Side-chain substitutions in a minibinder against a restriction endonuclease

A tyrosine near the target's N-terminus stood out in this site, surrounded by four hydrophobic side chains from the binder's second helix. The target was a restriction endonuclease from Pseudomonadota, possibly just one domain of it. The binder had 77 residues, and its first helix ran along a strip of target leucines and phenylalanines bordered by two arginines.

Target sequence: KKYLDVCEHIYFDILVDRLATRLEHFNPNKFVTMYLVDAMDGFQFEDFLVEVFQTMGYDVKETKRTQDQGADLFVTRFGKDMVIQAKNYSGSVGNSAVQQVISAKTFYGCDEAMVVTNSYFTRSAKELAESALVRLIDRDELQKYLDDYNQKIIEDFQSNS

Starting binder: DPQLETAFAKFMRYMGLVSDILEDLVEELVEEYRPSNDPSEEEIKEFVEMLRRLKKRLLRIIARSMVAEVIEEFSDQ

Predicted starting complex, target first:
Amino acid sequence: KKYLDVCEHIYFDILVDRLATRLEHFNPNKFVTMYLVDAMDGFQFEDFLVEVFQTMGYDVKETKRTQDQGADLFVTRFGKDMVIQAKNYSGSVGNSAVQQVISAKTFYGCDEAMVVTNSYFTRSAKELAESALVRLIDRDELQKYLDDYNQKIIEDFQSNS
Amino acid sequence: DPQLETAFAKFMRYMGLVSDILEDLVEELVEEYRPSNDPSEEEIKEFVEMLRRLKKRLLRIIARSMVAEVIEEFSDQ
């Protein structure tokens, strides 16, 4: 007991030194919150989603600004192509976003279609998406994507340290 | 205040990272601990308890330091 009490200072110093070494060069400003997403404009949101889908293991291609035919991103994984429409809104996302991505899926010949928003979908948008097999990622599901993204930042830091 | 909320969210994630690293370090130190050639379960248990107290103390120190920085940053308003 008394021997261990004397050793506490030594082990505290060891923990401090090893922790400082492990945390060297970590930048907590790399973390992204939903509030930061809410402050993005549409182009910033699209660029951020490129990063999110890349961290999830997708090959990602962003559309050209001048010719998008209702598509913002294309992602590929396991040999399947998916077209994505991104909506950074303060209000609800309606049928038009779902209709746009259905049209884009047909035009580009993709296997799947998705709409992603920092907000919520209307009931009619959900009904259309269900019948058309369009995946919907609302604010709650996007938060899960952000949690995974931020965890990947941590994992990459720890594996490279 | 959205800027304060962002700072707090980043703080919480960073503290989570620090806690995870400290837990890994505790596990490493327990694996390295050889007070004798054949340490008893009680010797190991006492060591683990000591390291857990040290981890908790260090987390508290770091958290207080970071909260103080956030408060100072926003107190000029």

All structures and binding effects here, however believable, were computed rather than measured. In each round a script made substitutions in the incumbent, the best design up to that point.

Round 1 put histidine in place of Thr6, early in the binder's first helix. Predicted affinity improved, and the variant became the incumbent. Threonine had touched only the target's Leu36, whereas histidine also lay against Thr33 and Tyr35 and hydrogen-bonded to Thr33. A ring offering both a flat face and polar nitrogens probably suited this mixed patch.

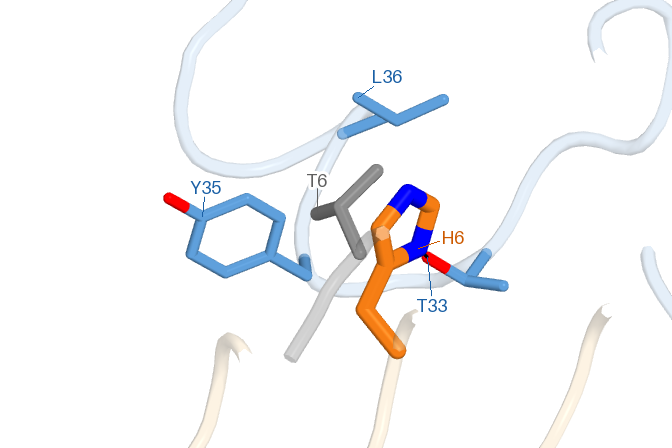
Histidine (orange) in place of binder Thr6 (gray), with target Thr33, Tyr35 and Leu36 in blue. Only one of the repeated predictions is pictured each time, with dashes for its possible hydrogen bonds; a bond that most other predictions lack is treated as absent in the text.

Round 2 tried methionine in place of Lys10, arginine in place of Gly16 and leucine in place of Ile21. Together they appeared to disfavor binding in the model and were dropped. Lysine's hydrogen bond to target Asn29 gave way to glancing contact with Pro28 and Phe31. Arg16 only grazed target Gln151, while Leu21 kept isoleucine's partners and added Gln158. The lost hydrogen bond was a plausible cause, though it was not tested separately.

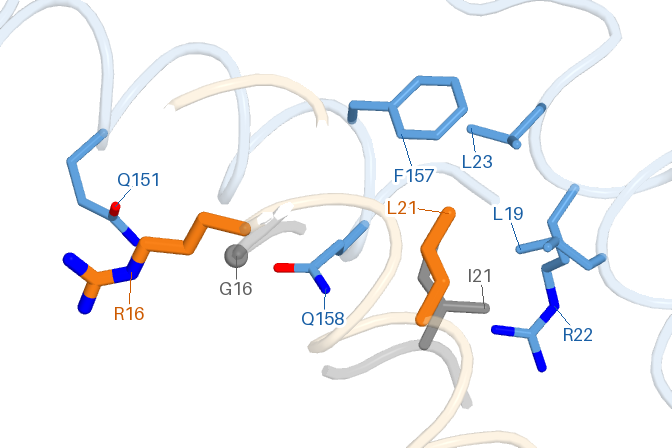
Leucine in place of Ile21 and arginine in place of Gly16, with target Leu19, Arg22, Leu23, Gln151 and Gln158.

Round 3 brought leucine in place of Arg13, threonine in place of Ile44 and isoleucine in place of Leu58. The set was predicted to enhance affinity, and all three were carried forward. Leu13 gave up a salt bridge to target Asp147 but stayed against Phe31 and Asn150, perhaps matching the phenylalanine better than a charged residue had. Ile58 held target Phe12, Leu15 and Val16 but left Leu19, and binder Ile61 gained Phe12. Position 44 had no lasting contact either way. No single substitution could claim the gain.

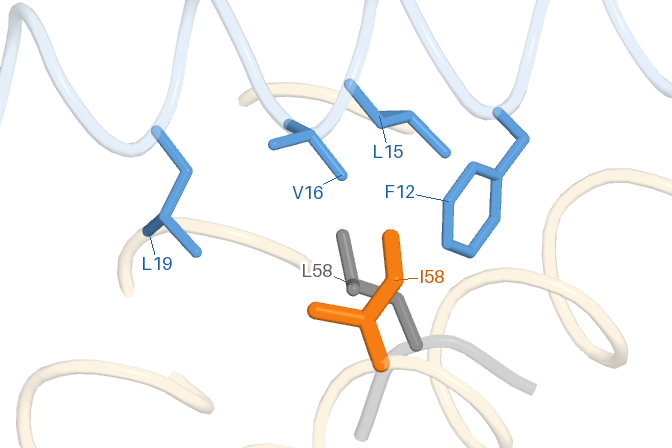
Isoleucine in place of Leu58, with target Phe12, Leu15, Val16 and Leu19.

Round 4 placed lysine at Leu13, isoleucine at Leu17 and tyrosine at Ile21. With these, the binder was expected to bind far worse, so the incumbent stayed. All three positions shed target partners: Lys13 lost Asn150, Tyr21 lost Leu19, and Ile17 lost Leu23, Phe157 and Gln158 while picking up Phe31. A charge, a branch near the backbone and a bulky ring on successive turns may have spoiled the fit of this helical face.

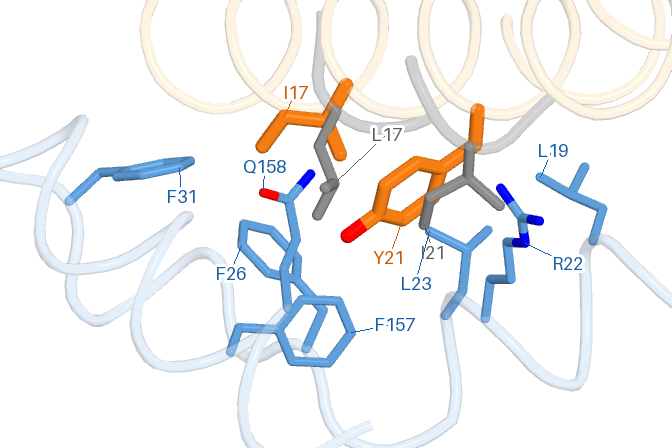
Tyrosine in place of Ile21 and isoleucine in place of Leu17, with target Leu19, Arg22, Leu23, Phe26, Phe31 and Phe157.

Round 5 used valine in place of Ile21, glutamate in place of Leu25 and leucine in place of Met50. The modelled complex was about as stable as before, and nothing was kept. Glu25 formed salt bridges with target Arg18 and Arg22, but it left Leu19, and binder Glu28 lost its own bridge to Arg22. Val21 no longer reached target Leu23, nor Leu50 target Tyr11. New charge pairing may have roughly paid for the lost hydrophobic contact.

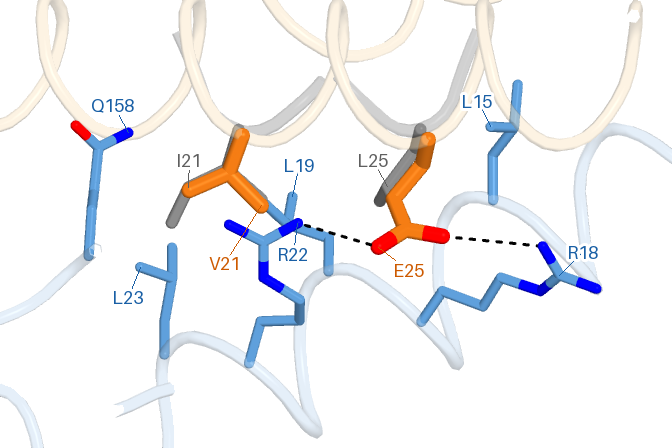
Valine in place of Ile21 and glutamate in place of Leu25, with target Arg18, Leu19, Arg22 and Leu23.

Round 6 tested alanine in place of Asp20. Computed affinity was essentially unchanged, and the incumbent remained. Aspartate had skimmed target Ile154 and Gln158, while alanine settled against Gln158 with a backbone hydrogen bond. Binder Asp24 also bonded to that glutamine, but Leu17 slipped off it and Lys10 left target Pro28 and Phe31. The contacts seemed to have been redistributed without net benefit.

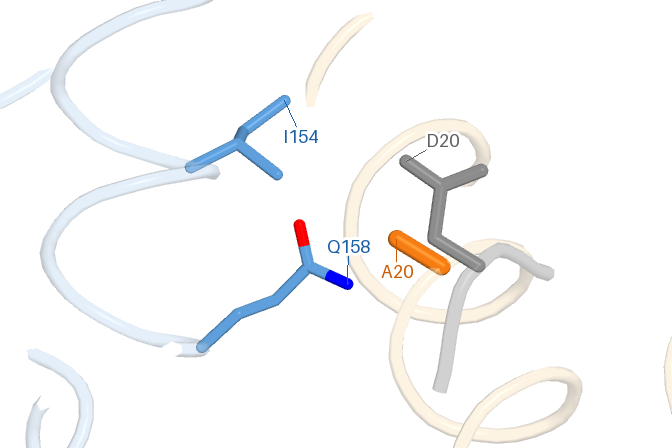
Alanine in place of Asp20, with target Ile154 and Gln158.

Round 7 moved to the second helix, with histidine in place of Phe47 and lysines in place of Arg53 and Arg57. As a group they appeared neutral for predicted binding and were not adopted. His47 kept target Tyr11 but lost Leu4, Lys53 gave up a faint contact with Glu8, and Lys57 still rested on Phe12. Exchanging ring for ring and one long cation for another probably preserved what mattered.

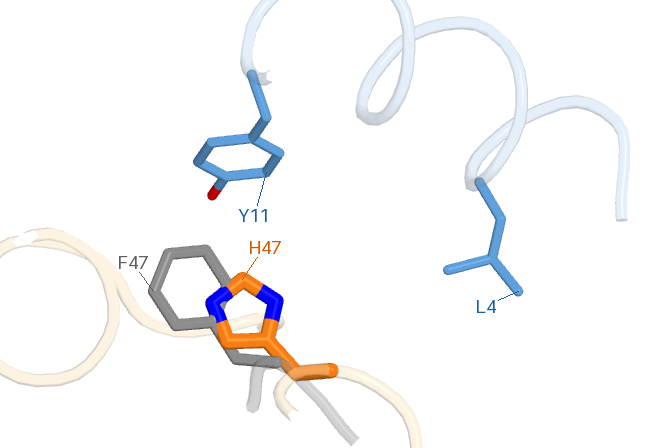
Histidine in place of Phe47, with target Leu4 and Tyr11.

Round 8 took arginine in place of Gly16 by itself. It was predicted to preserve affinity, leaving the incumbent in place. Glycine had made no lasting contact, and arginine now leaned on target Ile154. Binder Asp24 gained a hydrogen bond to Gln158, while Lys10 drew away from target Pro28 and Phe31. The extra reach apparently bought little on its own.

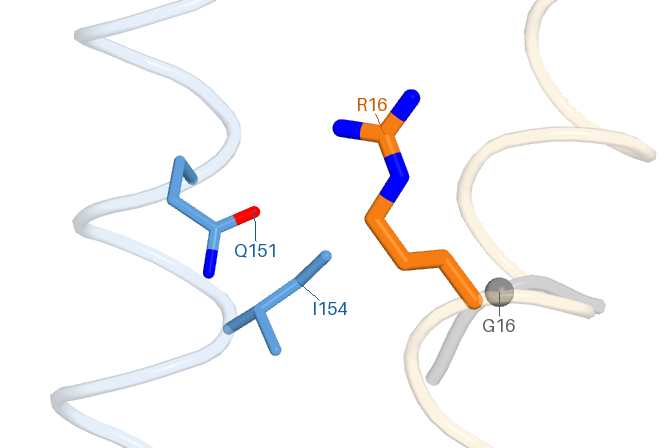
Arginine in place of Gly16, with target Gln151 and Ile154.

Round 9 introduced glutamate in place of Val18, phenylalanine in place of Met50 and tyrosine in place of Leu54. This binder was predicted to bind far worse and was discarded. It could not be placed reliably on the target, so only the old contacts offered clues. Val18 had sat against target Leu19 and Leu23, a costly place to bury a charge. Met50 and Leu54 had both met target Glu8 and Tyr11, with Leu54 also against Phe12 and Leu15, where larger rings may not have fitted.

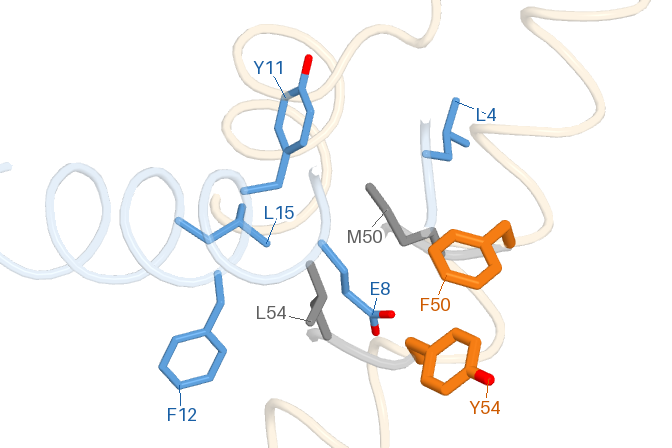
Tyrosine in place of Leu54 and phenylalanine in place of Met50, laid onto the earlier design's pose, with target Leu4, Glu8, Tyr11, Phe12 and Leu15.

Round 10 put arginine in place of Lys10, tyrosine in place of Arg57 and phenylalanine in place of Ile58. The complex was expected to be about as stable as before, and the incumbent held. Arg10 retained the hydrogen bond to target Asn29, and Tyr57 stayed on Phe12. Phe58 added target Leu19 to isoleucine's partners, although binder Ile61 lost Phe12. This stretch of the second helix seemed to have room for aromatic rings without needing them.

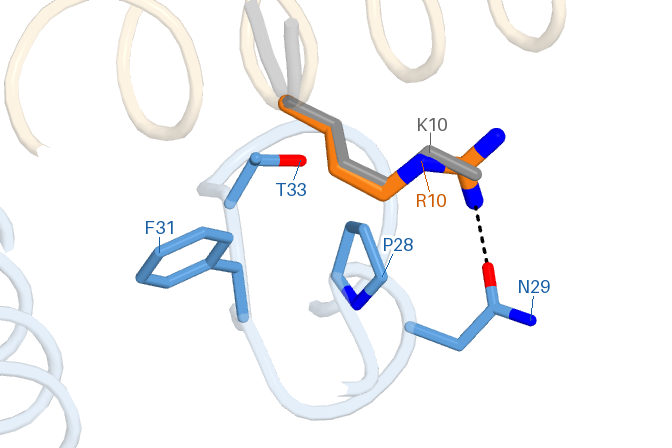
Arginine in place of Lys10, with target Pro28, Asn29 and Phe31.

Round 11 tried leucine in place of Ile62. Predicted affinity stayed about level, so isoleucine remained. Both isomers merely brushed target Leu19, and the position was probably too peripheral for branching to matter.

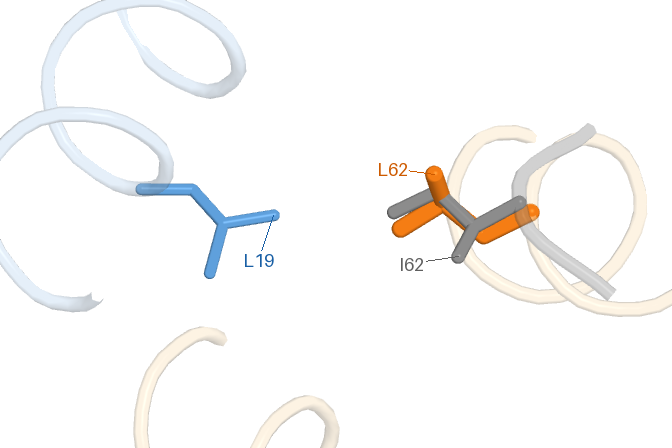
Leucine in place of Ile62, with target Leu19.

Round 12 combined valine in place of Leu13, isoleucine in place of Leu22 and arginine in place of Leu51. Taken together, they appeared to disfavor binding strongly in the model and were rejected. Val13 still met target Phe31 and Asn150, and Ile22 still met Leu19. Arg51, however, lost leucine's hold on target Tyr11, and binder Ile58 came off Val16. A charge in the hydrophobic cluster around the tyrosine was the likeliest culprit, though two new beta-branched residues could also have strained the first helix.

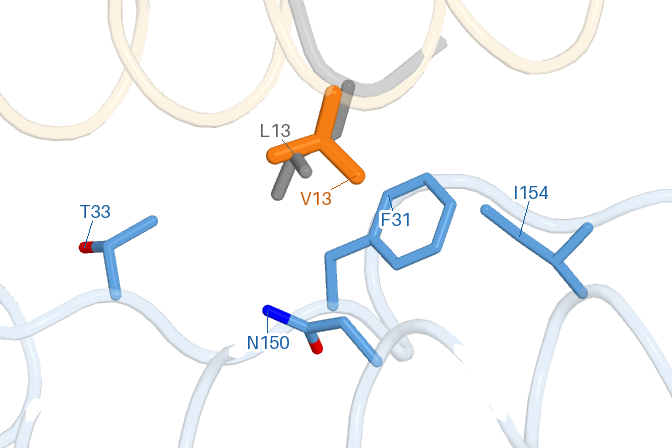
Valine in place of Leu13, with target Phe31, Thr33, Asn150 and Ile154.

Round 13 used arginine in place of Gly16, leucine in place of Ile21 and isoleucine in place of Leu25. The trio was predicted to enhance affinity and gave the new incumbent. Arg16 lay on target Ile154 and hydrogen-bonded to Gln151. Leu21 added target Gln158 to Leu19, Arg22 and Leu23, and Ile25 added Leu15 to Arg18 and Leu19. Nearby, binder Asp24 bonded to Gln158 and Glu28 recovered its salt bridge with Arg18. Arg16 alone had been neutral, and both it and Leu21 had been in the losing set of round 2. That pointed to Ile25 or the combination, this time with Lys10 intact, without separating them.

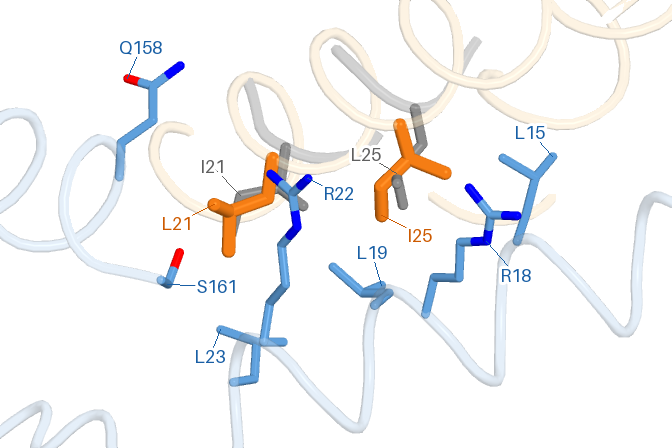
Leucine in place of Ile21 and isoleucine in place of Leu25, with target Leu15, Arg18, Leu19, Arg22, Leu23 and Gln158.

Round 14 put alanines in place of Asp20 and Lys56, and glycine in place of Ser65. The variant was expected to bind about equally well and was set aside. Ala20 again moved against target Gln158, while binder Asp24 fitted less closely to it. Positions 56 and 65 had no stable contact before or after, consistent with the small effect.

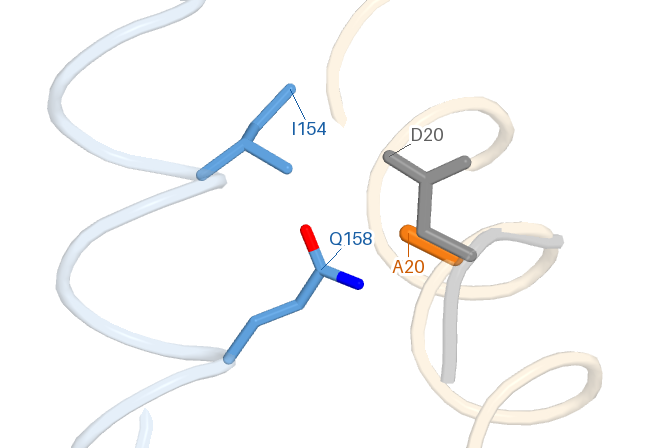
Alanine in place of Asp20, with target Ile154 and Gln158.

Round 15 brought lysine in place of Ala9, alanine in place of Val26 and tyrosine in place of Phe47. The computed complex was roughly as stable as before, and none was retained. Lys9 made fuller contact with target Thr33, while Ala26 lost a marginal one with Leu15. Tyr47 stayed on target Tyr11, although binder Leu51 came away from it. That tolerated loss suggested that the missing Tyr11 contact alone had not explained round 12.

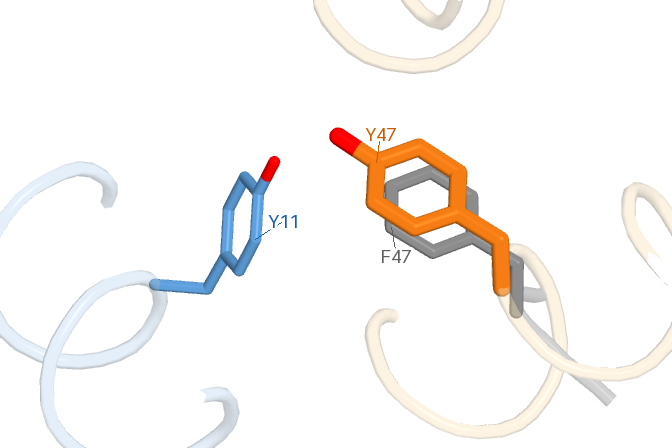
Tyrosine in place of Phe47, with target Tyr11.

Round 16 tested isoleucine in place of Leu13, lysine in place of Asp20 and valine in place of Ile62. These were predicted to preserve affinity, and the incumbent stood. Ile13 kept target Phe31 and Asn150, Lys20 stretched along Ile154 and Gln158, and Val62 fell short of Leu19. Target Tyr35 exchanged binder Pro2, Gln3 and His6 for Glu5 and Ala9. With position 13 still aliphatic, these shifts at the edges seemed to balance out.

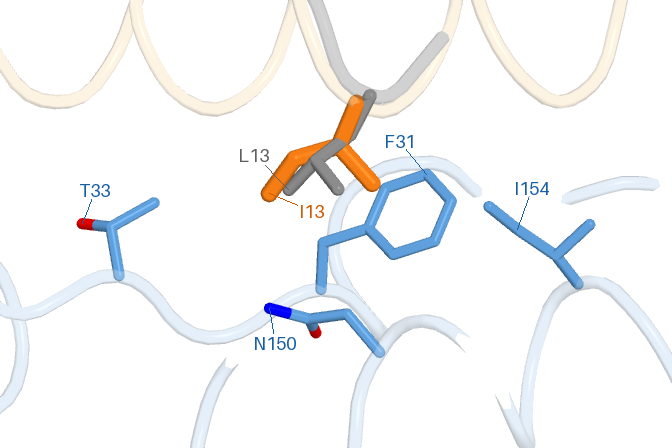
Isoleucine in place of Leu13, with target Phe31, Thr33, Asn150 and Ile154.

Round 17 put phenylalanine in place of Asn37, in the loop between the binder's helices. Modelled affinity was about the same, and asparagine stayed. Neither residue engaged the target, so the ring presumably had nothing there to bury against.

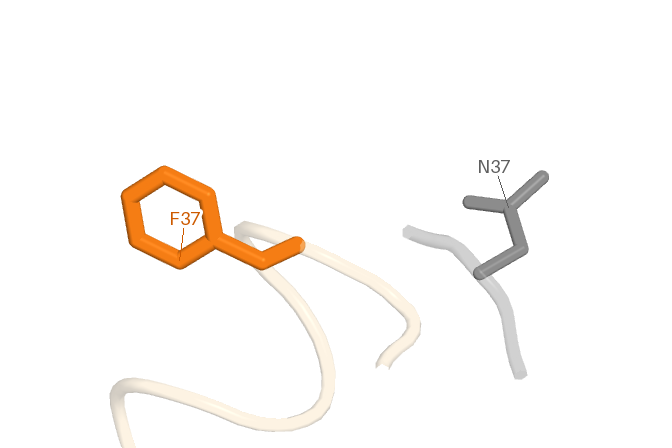
Phenylalanine in place of Asn37, with the old binder laid onto the new pose and no target residue near enough to draw.

The best design overall was the one from round 13, predicted to bind far better than the start and with a confidently modelled interface. It carried His6, Leu13, Arg16, Leu21, Ile25, Thr44 and Ile58.

Final binder: DPQLEHAFAKFMLYMRLVSDLLEDIVEELVEEYRPSNDPSEEETKEFVEMLRRLKKRILRIIARSMVAEVIEEFSDQ

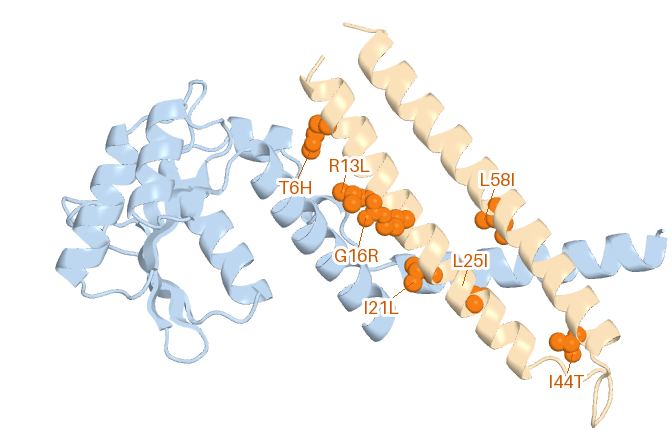
The whole final complex, with the target pale blue, the binder pale orange and the side chains that differ from the start as orange spheres.

The predictions favored a largely aliphatic face on the binder's first helix. Leu13, Leu17, Val18, Leu21, Leu22, Ile25 and Leu29, joined by Tyr14, covered the target's Leu15, Leu19, Leu23, Phe26, Phe31 and Ile154. On the second helix, Phe47, Met50, Leu51 and Leu54 enclosed target Tyr11, while Ile58 and Ile61 covered Phe12. Other rings were tolerated at position 47, as were aromatics at 57 and 58.

Around that core, the predictions favored polar partners: histidine at 6 for target Thr33, lysine or arginine at 10 for Asn29, and, in combination with Leu21 and Ile25, arginine at 16 for Gln151. Acidic residues at 24, 28 and 32 paired with target Arg18 or Arg22, though they were never varied. Binder positions 20, 37 and 62 offered little to gain. The changes to avoid, each seen only alongside others, were removing the hydrogen-bond donor at 10, putting charge at 13, 18 or 51, and putting tyrosine at 21 or 54. Valine at 13, isoleucine at 17 or 22 and phenylalanine at 50 also remained suspect, having appeared only in variants predicted to bind far worse.